# Editing a minibinder against methionine--tRNA ligase subunit beta

The target is methionine--tRNA ligase subunit beta from Candidatus Lokiarchaeota archaeon, possibly a single domain of it.

Target sequence: MIKMKKSQKELVSIDDFTKIDIRIGKIKEVEIVPNSNKLFKMVIDIKEKELQCVAGLRDYYTADKLKNKLVPLIINLEPAKIRGVKSEGMLLAAQDKNKVKILTPEEDVEVGAIVR

Starting binder sequence: SAQARLARRLIRRIMALGEYLDTTPLSPGERRRTIAEVRRLIRRLRNDGGGDNPYVANMLTLFEDVLKHHEAQ

Folding the sequences together gives this model.
């Protein structure tokens, strides 16, 4: 039954949602992951600290187009090590058809702003 | 949900095996078997772990790169 409704997700409690810490961060550095066709390694400033994130954006963006953008990211996921690179957060993006598009604030916000 | 719990378990195991491949001197046979297990788990995550979930989709992209990296070695 659940597999037959694969695109439908269960309801999420407000308690579960409030556990997720989402901030606006500024992308400071963007580098390719060596020998990878899909991955960027990014350093993202969230005011209190900088976080390193690994993301599969190379099919859609150049490093220059990402640098200095303000983006929402989840900052309290369990860390992962991918290809020897620590990933400390997850950049939120929209999937439009088979393309991935980053999100930005409509107007200026401070680095580290809380997303709610 | 059962799907979310499966996805979390698979993601954790794939990450552990990827790090094992990165940090442990393995015989060629052990290496091949470990790569095969990673491939199997990625397939299961893709098929059963909720590919419409943004976190799962992001992790699949990362894990497919990990797999290709090790397969090319």
């Amino acid at each position: 039954m659940i597999k037959m409704k694969k695109s439908q997700k269960e309801l999420v409690s407000i308690d579960d949602f409030t556990k997720i810490d989402i901030r606006i961060g500024k992308i400071k550095e963007v580098e390719i992951v060596p020998n990878s066709n899909k991955l960027f390694k990014m350093v993202i400033d969230i005011k209190e600290k900088e976080l390193q994130c690994v993301a599969g954006l190379r099919d859609y963006y150049t490093a220059d187009k990402l640098k200095n953008k303000l983006v929402p990211l989840i900052i309290n996921l369990e860390p992962a090590k991918i290809r020897g690179v620590k990933s400390e957060g997850m950049l939120l993006a929209a999937q439009d058809k088979n393309k991935v598009k980053i999100l930005t604030p409509e107007e200026d916000v401070e680095v580290g702003a809380i997303v709610r | 949900s059962a799907q979310a719990r499966l996805a979390r378990r698979l993601i954790r195991r794939i990450m552990a095996l990827g790090e094992y491949l990165d940090t442990t001197p393995l015989s060629p046979g052990e290496r091949r078997r470990t790569i095969a297990e990673v491939r199997r788990l990625i397939r299961r995550l893709r098929n059963d772990g909720g590919g419409d979930n943004p976190y799962v989709a992001n992790m699949l992209t990362l894990f497919e790169d990990v797999l290709k990296h090790h397969e090319a070695q």

All structures and binding effects described here are computed predictions, not measurements.

## Helix 3 and the target's strands

Design 1 applies D22Q, D52K, P54S and L62F to the starting binder, and computed binding goes down. Neither sequence has a reliably modelled position on the target, so contacts cannot explain the drop. The start remains the running best.

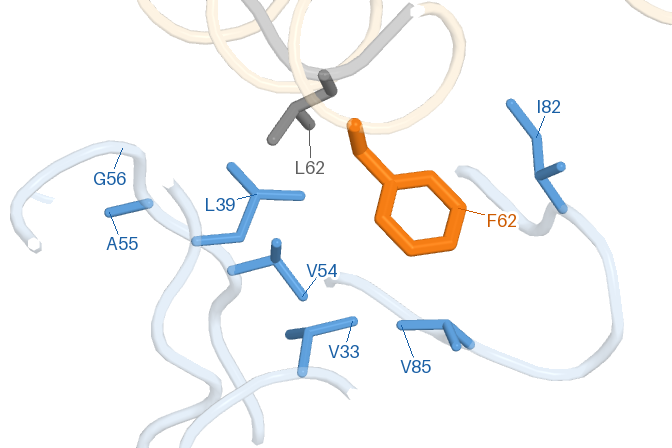
L62F near target L39, V54, A55 and I82, with the old side chain gray, the new one orange and target residues blue. Here and below, any dashes link polar atoms that lie close in one sampled model; the text follows the consensus of the predictions, so the two can differ.

Design 2 makes D48E, N58H and H70F. The predicted effect is positive, and this becomes the running best. The binder now has a defined placement, with H58 on helix 3 resting against target M90, while E48 and F70 make no lasting contact. A ring may cover methionine better than a small amide does, though no edit is tested alone.

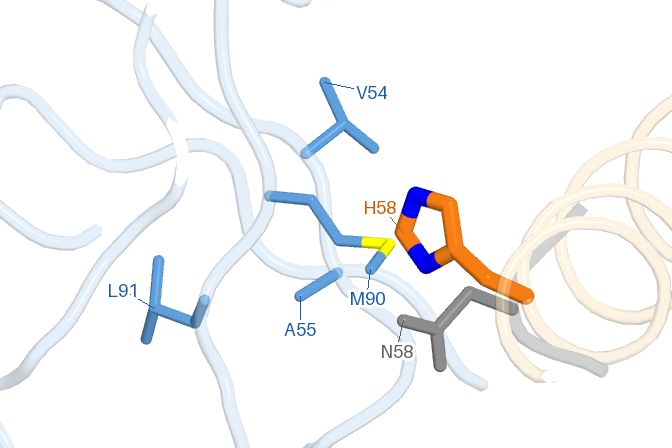
N58H beside target V54, A55, M90 and L91.

With E19M, P54Q, L62Y and F63Y, design 3 sends computed binding sharply down. Previously, E19 formed a salt bridge with target K81, L62 lay against target V54, A55 and I82, and F63 also met I82. The variant has no dependable placement. Removing the charge pair or pushing tyrosine hydroxyls into a nonpolar patch could each be responsible.

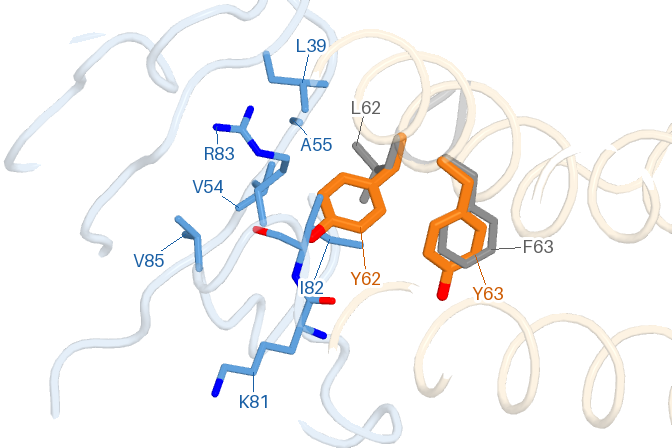
L62Y and F63Y, laid onto the earlier design's pose, near target V54, A55 and I82.

Design 4 carries Y55F and V66S, and computed binding is essentially unchanged. F55 leans on target L77 as tyrosine did, S66 still meets target R83, and binder M59 gains contact with target A80. The tyrosine hydroxyl appears dispensable, but design 2 stays the running best.

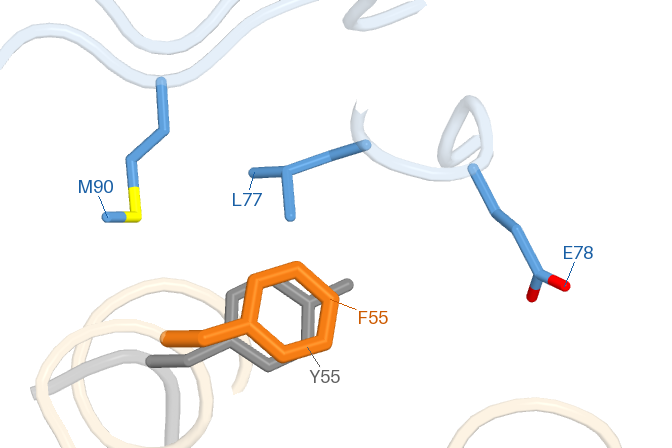
Y55F with target L77, E78 and M90.

## Helix 1, its neighbors and the R83 loop

For design 5, the edits are M15Q, G18D, G51A and H69N. Computed binding goes up, and all four carry forward. G18 on helix 1 had no steady partner, whereas D18 forms a salt bridge with target R83 and hydrogen-bonds to its backbone. Binder D22 and F70 also engage that arginine, plausibly a good match for two acids and an aromatic ring.

Q15 keeps the contact with target A80 and adds a hydrogen bond to target K81's backbone. Position 69 leaves R83 for target N35, and A51 stays clear of the target. Binder E19 loses its contact with K81, while binder D65 trades a hydrogen bond to target S36 for contact with target N37.

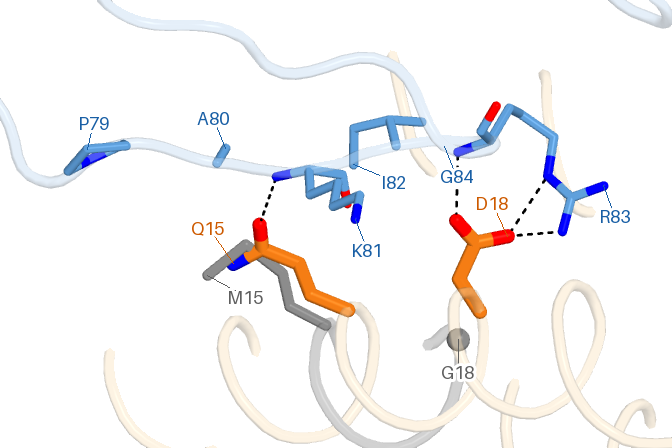
M15Q and G18D along target A80, K81, I82 and R83.

Design 6 introduces T24V and V38M. Its predicted effect is positive, making it the running best. Neither the loop position 24 nor position 38 on helix 2 steadily touches the target, and binder D18 even loses a backbone hydrogen bond to target R83. The contacts do not explain this gain.

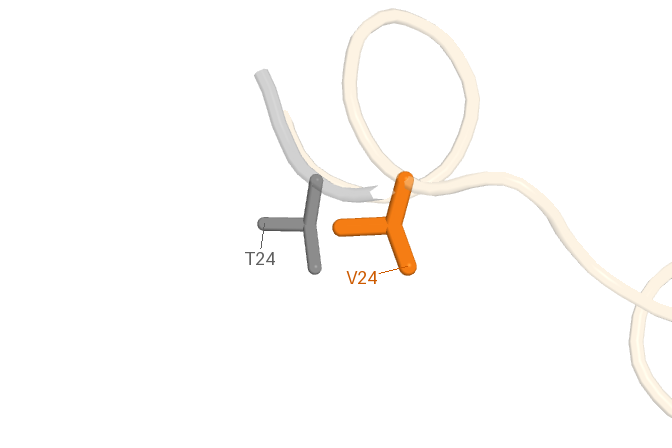
T24V, with no target residue close enough to draw.

## The nonpolar patch and its polar rim

L62I and N69G make up design 7, where computed binding goes down. I62 still meets target L39, V54 and I82 but loses A55, and G69 only grazes target N35. Isoleucine branches nearer the backbone and may fill the patch less well, while glycine gives up a side chain and can loosen a helix.

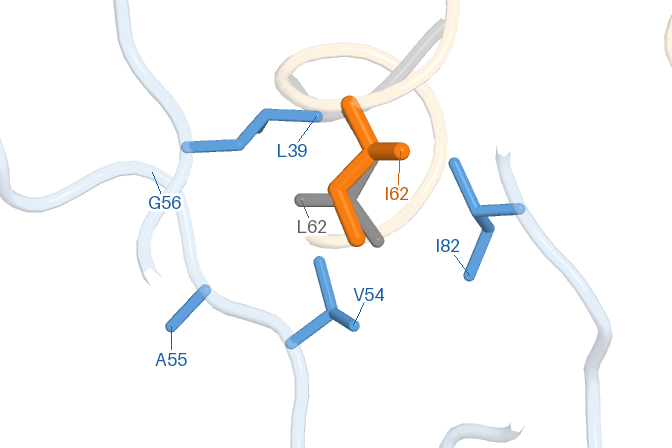
L62I among target L39, V54, A55 and I82.

Design 8 combines D18N, D22T and F70N, with a strongly negative predicted effect. All three original residues touched target R83, the aspartates through salt bridges. With neutral polar replacements, the binder has no reliable placement. This suggests that the group around R83 matters, without showing which member matters most.

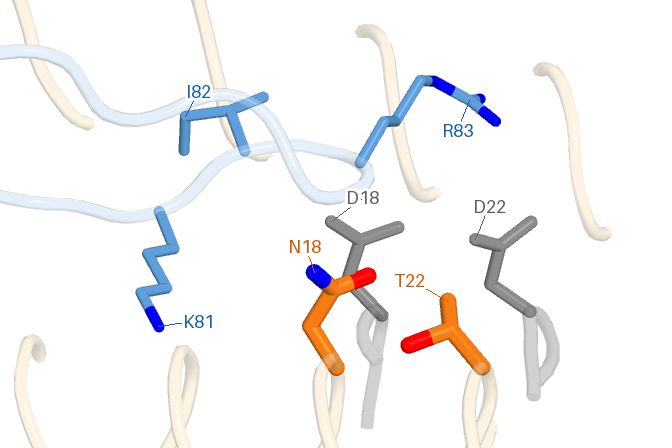
D18N and D22T next to target K81, I82 and R83.

In design 9, Y55M, L62Q and N69Y take computed binding far down. M55 only brushes target L77, which the tyrosine ring covered. Q62 hydrogen-bonds to target V54's backbone but gives up target A55 and I82, and binder Q15 loses its bond to target K81. Y69 adds a hydrogen bond to target N35. The new polar contacts apparently cannot make up for the lost nonpolar fit.

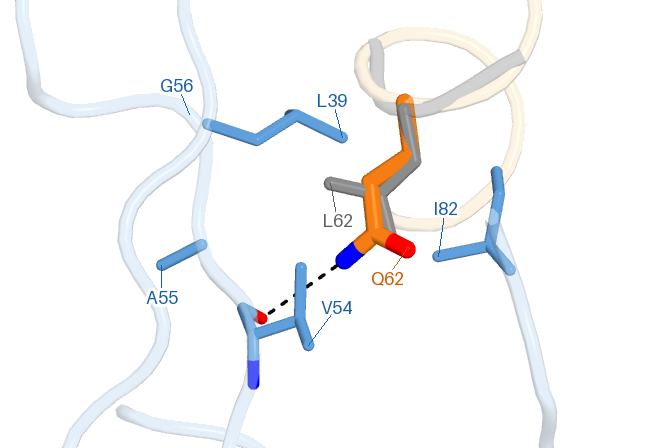
L62Q facing target L39, V54, A55 and I82.

Design 10 tries E19R, K68M and F70Y, and the predicted effect is negative. R19 loses glutamate's faint contact with target K81, and M68 skims target N37 as lysine did. Binder Y70 and N69 gain hydrogen bonds to target R83, but binder D18 loses its salt bridge there, possibly a poor exchange.

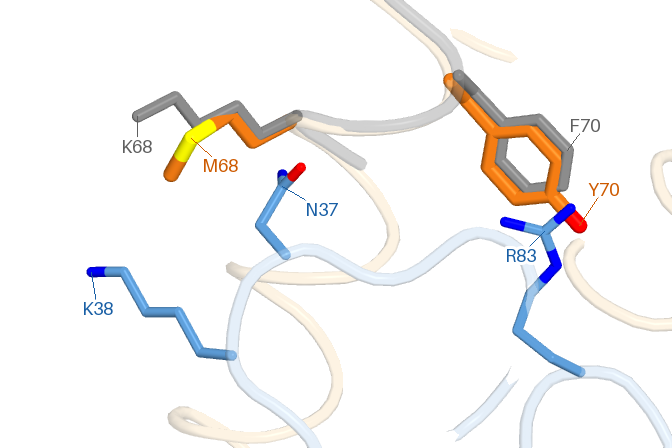
F70Y and K68M near target N37, K38 and R83.

Computed binding goes steeply down with design 11's Q15L, P54K and N69E. L15 exchanges the hydrogen bond to target K81 for contact with target I82, and K54 settles against target M90. E69 extends beyond target N35 to S36 and hydrogen-bonds to N37. Binder K68 now sits near target K38, a potentially repulsive pairing, but the contacts do not clearly account for so large a loss.

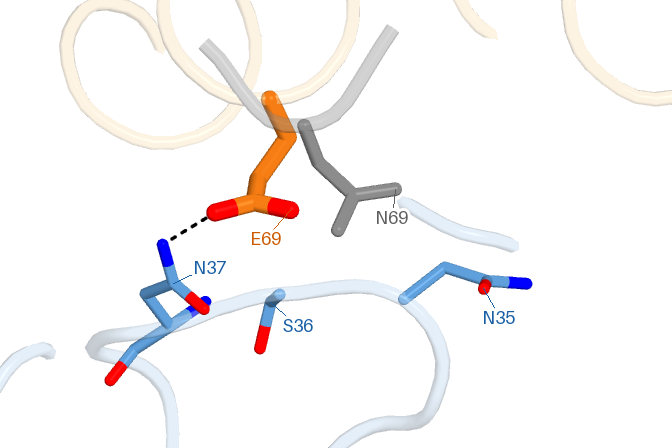
N69E beside target N35, S36 and N37.

## Around target A80, I82 and R83

Design 12 pairs Q15N with V66K. The predicted effect is heavily negative, and the binder's position becomes uncertain. Q15 reached target A80 and K81's backbone, which the shorter asparagine may miss. V66 lay against target R83, so lysine there could bring like charges together.

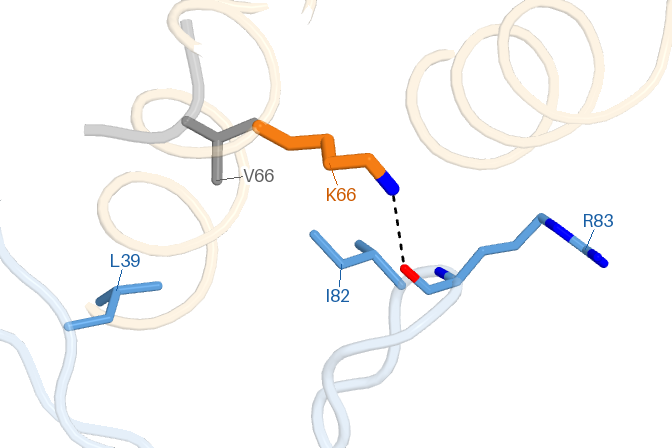
V66K near target L39, I82 and R83.

Design 13 makes Q15M, Y20R and E64D, and computed binding goes up. It replaces design 6 as the running best. The restored M15 gives up the hydrogen bond to target K81 but covers both target A80 and I82, and binder N69 gains a hydrogen bond to target R83. Positions 20 and 64 have no steady target contact before or after.

Methionine's flexible chain may suit this nonpolar surface. However, leucine reached the same residues in design 11, and design 5 improved while removing methionine, so the accompanying edits may matter as much.

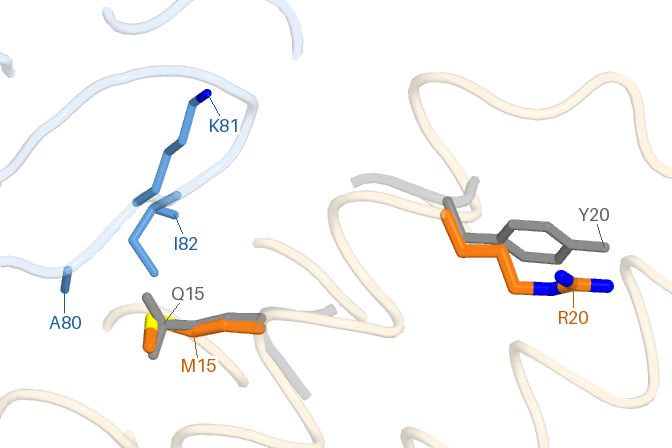
Q15M and Y20R, with target A80, K81 and I82.

M15V, D52E and N53W give design 14 a negative predicted effect. V15 makes only glancing contact with target A80 and I82, probably because it is too short. In the binder's loop, E52 keeps the backbone hydrogen bond to target K9, and W53 lies more fully against K9 than asparagine did, without rescuing the design.

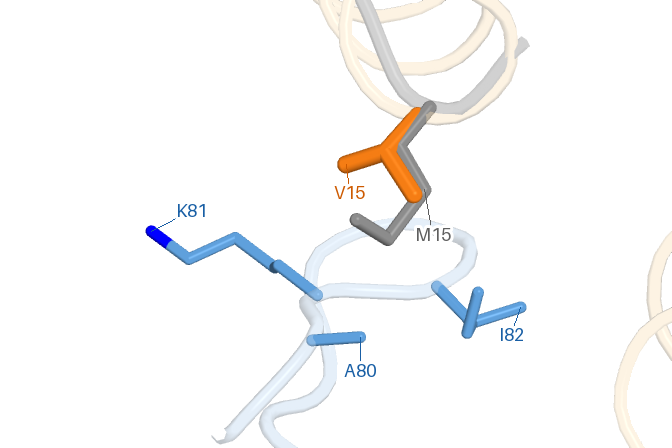
M15V opposite target A80, K81 and I82.

Design 15 brings D18S, D22E, L41A and F70L, and computed binding goes down by a wide margin. E22 preserves its salt bridge with target R83, but S18 loses both the charge pair and the hydrogen bond, and L70 hardly reaches the arginine. Binder N69 also lets go of R83, and binder L62 of target I82. Position 41 stays off the interface. As in design 8, a weaker hold on R83 is a likely cause.

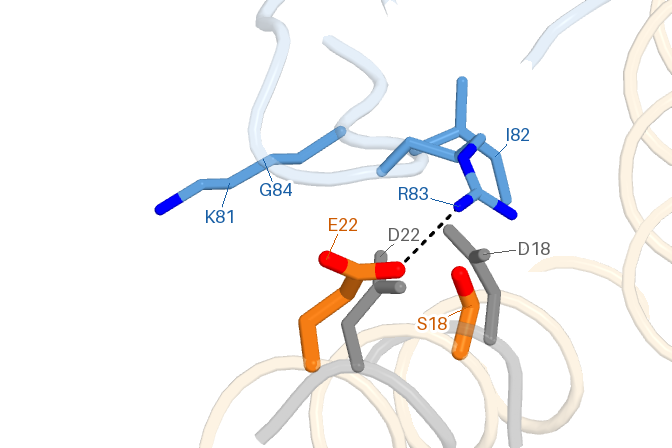
D18S and D22E near target I82, R83 and G84.

## The N35 loop and the interface edges

Design 16 has D52E, D65E and N69Y. The predicted effect is negative. E65 keeps aspartate's hydrogen bonds to the backbone of target N37 and K38, but E52 loses target K9. Y69 touches target N35 and R83 without asparagine's hydrogen bonds. Binder D18 and D22 lose their salt bridges to R83 and F70 its contact, suggesting that the bulky ring disturbs the arginine.

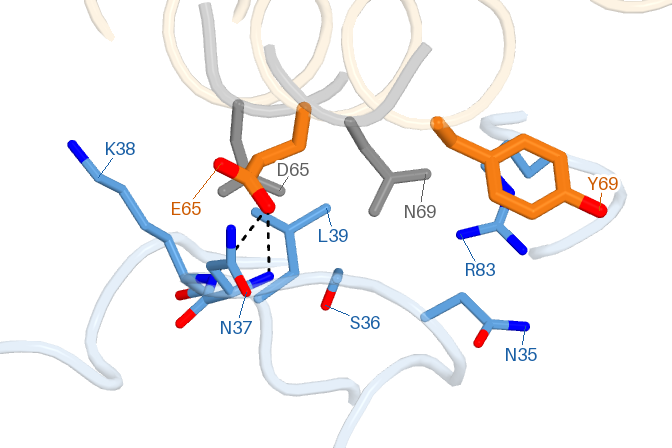
D65E and N69Y with target N35, N37, K38 and R83.

Under D52Q, M59F and V66Q, design 17's computed binding goes far down, and no trustworthy placement remains. D52 had bonded through its backbone to target K9, M59 lightly touched target A80 and I82, and V66 met target R83. Larger side chains at 59 and 66 may crowd the interface, though the edits cannot be separated.

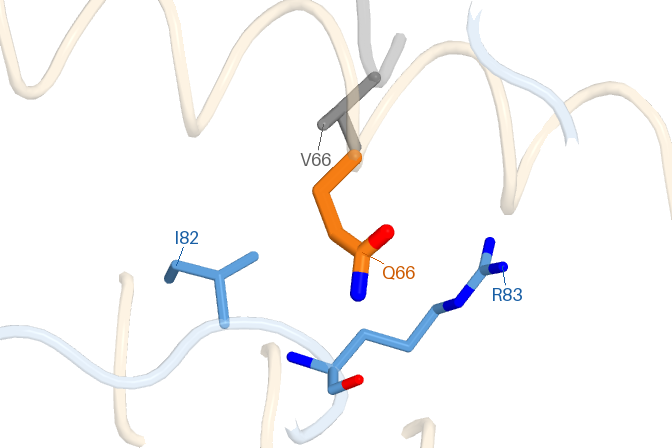
V66Q beside target I82 and R83.

Design 18 joins R8L and N69Q, for a large negative predicted effect. L8 cannot replace arginine's salt bridge with target E78. Q69 still touches target N35, but its hydrogen bond goes to target N37 instead of N35's backbone and R83. The longer amide may overshoot the site, and either loss could contribute.

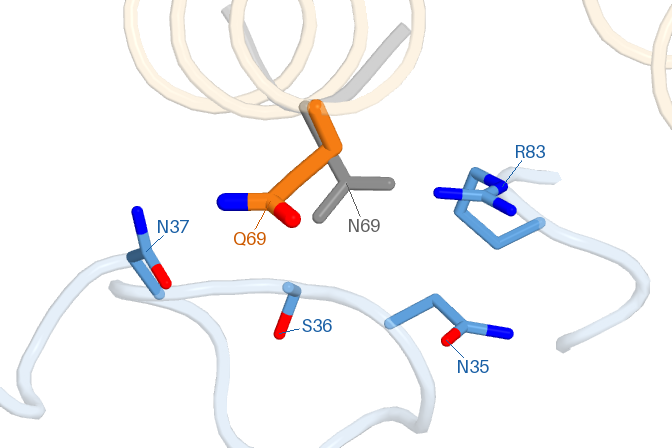
N69Q among target N35, S36, N37 and R83.

## What the target wants from a binder

Design 13 is the best overall, with a confidently modelled interface and predicted binding far above the start. It carries G18D, Y20R, T24V, V38M, D48E, G51A, N58H, E64D, H69N and H70F.

Final binder sequence: SAQARLARRLIRRIMALDERLDTVPLSPGERRRTIAEMRRLIRRLRNEGGADNPYVAHMLTLFDDVLKNFEAQ

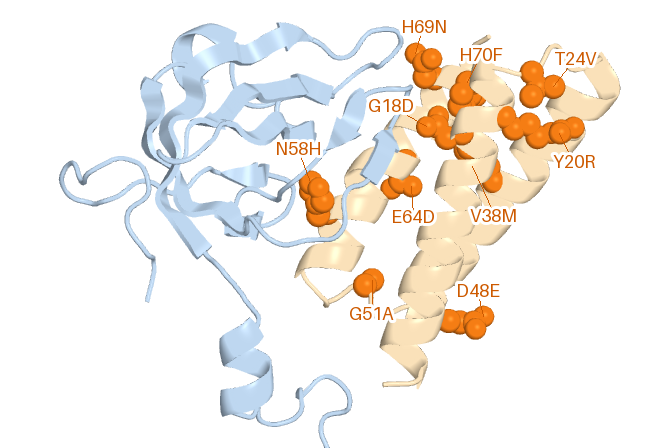
The final complex, with the target pale blue, the binder pale orange and side chains that differ from the start as orange spheres.

Although every edit was tested alongside others, the predictions favor surrounding target R83 with acids at binder positions 18 and 22, phenylalanine at 70 and a small residue at 66. They also favor nonpolar cover for target V54, A55, A80 and I82, supplied by binder L62, F63 and M15. Rings at binder 55 and 58 suit target L77 and M90.

At the rim, the predictions favor short polar side chains. Binder N69 links target N35 to R83, and binder D65 bonds to the backbone of target N37 and K38. Binder R8 pairs with target E78, and the backbone of binder D52 holds target K9.

The predictions argue against neutralizing the acids around R83, putting lysine or glutamine at 66, replacing L62 with a polar or bulkier residue, shortening residue 15, or exchanging N69 for glycine or a longer side chain. Extra hydrogen bonds appear to be a poor trade when they cost a salt bridge or nonpolar fit.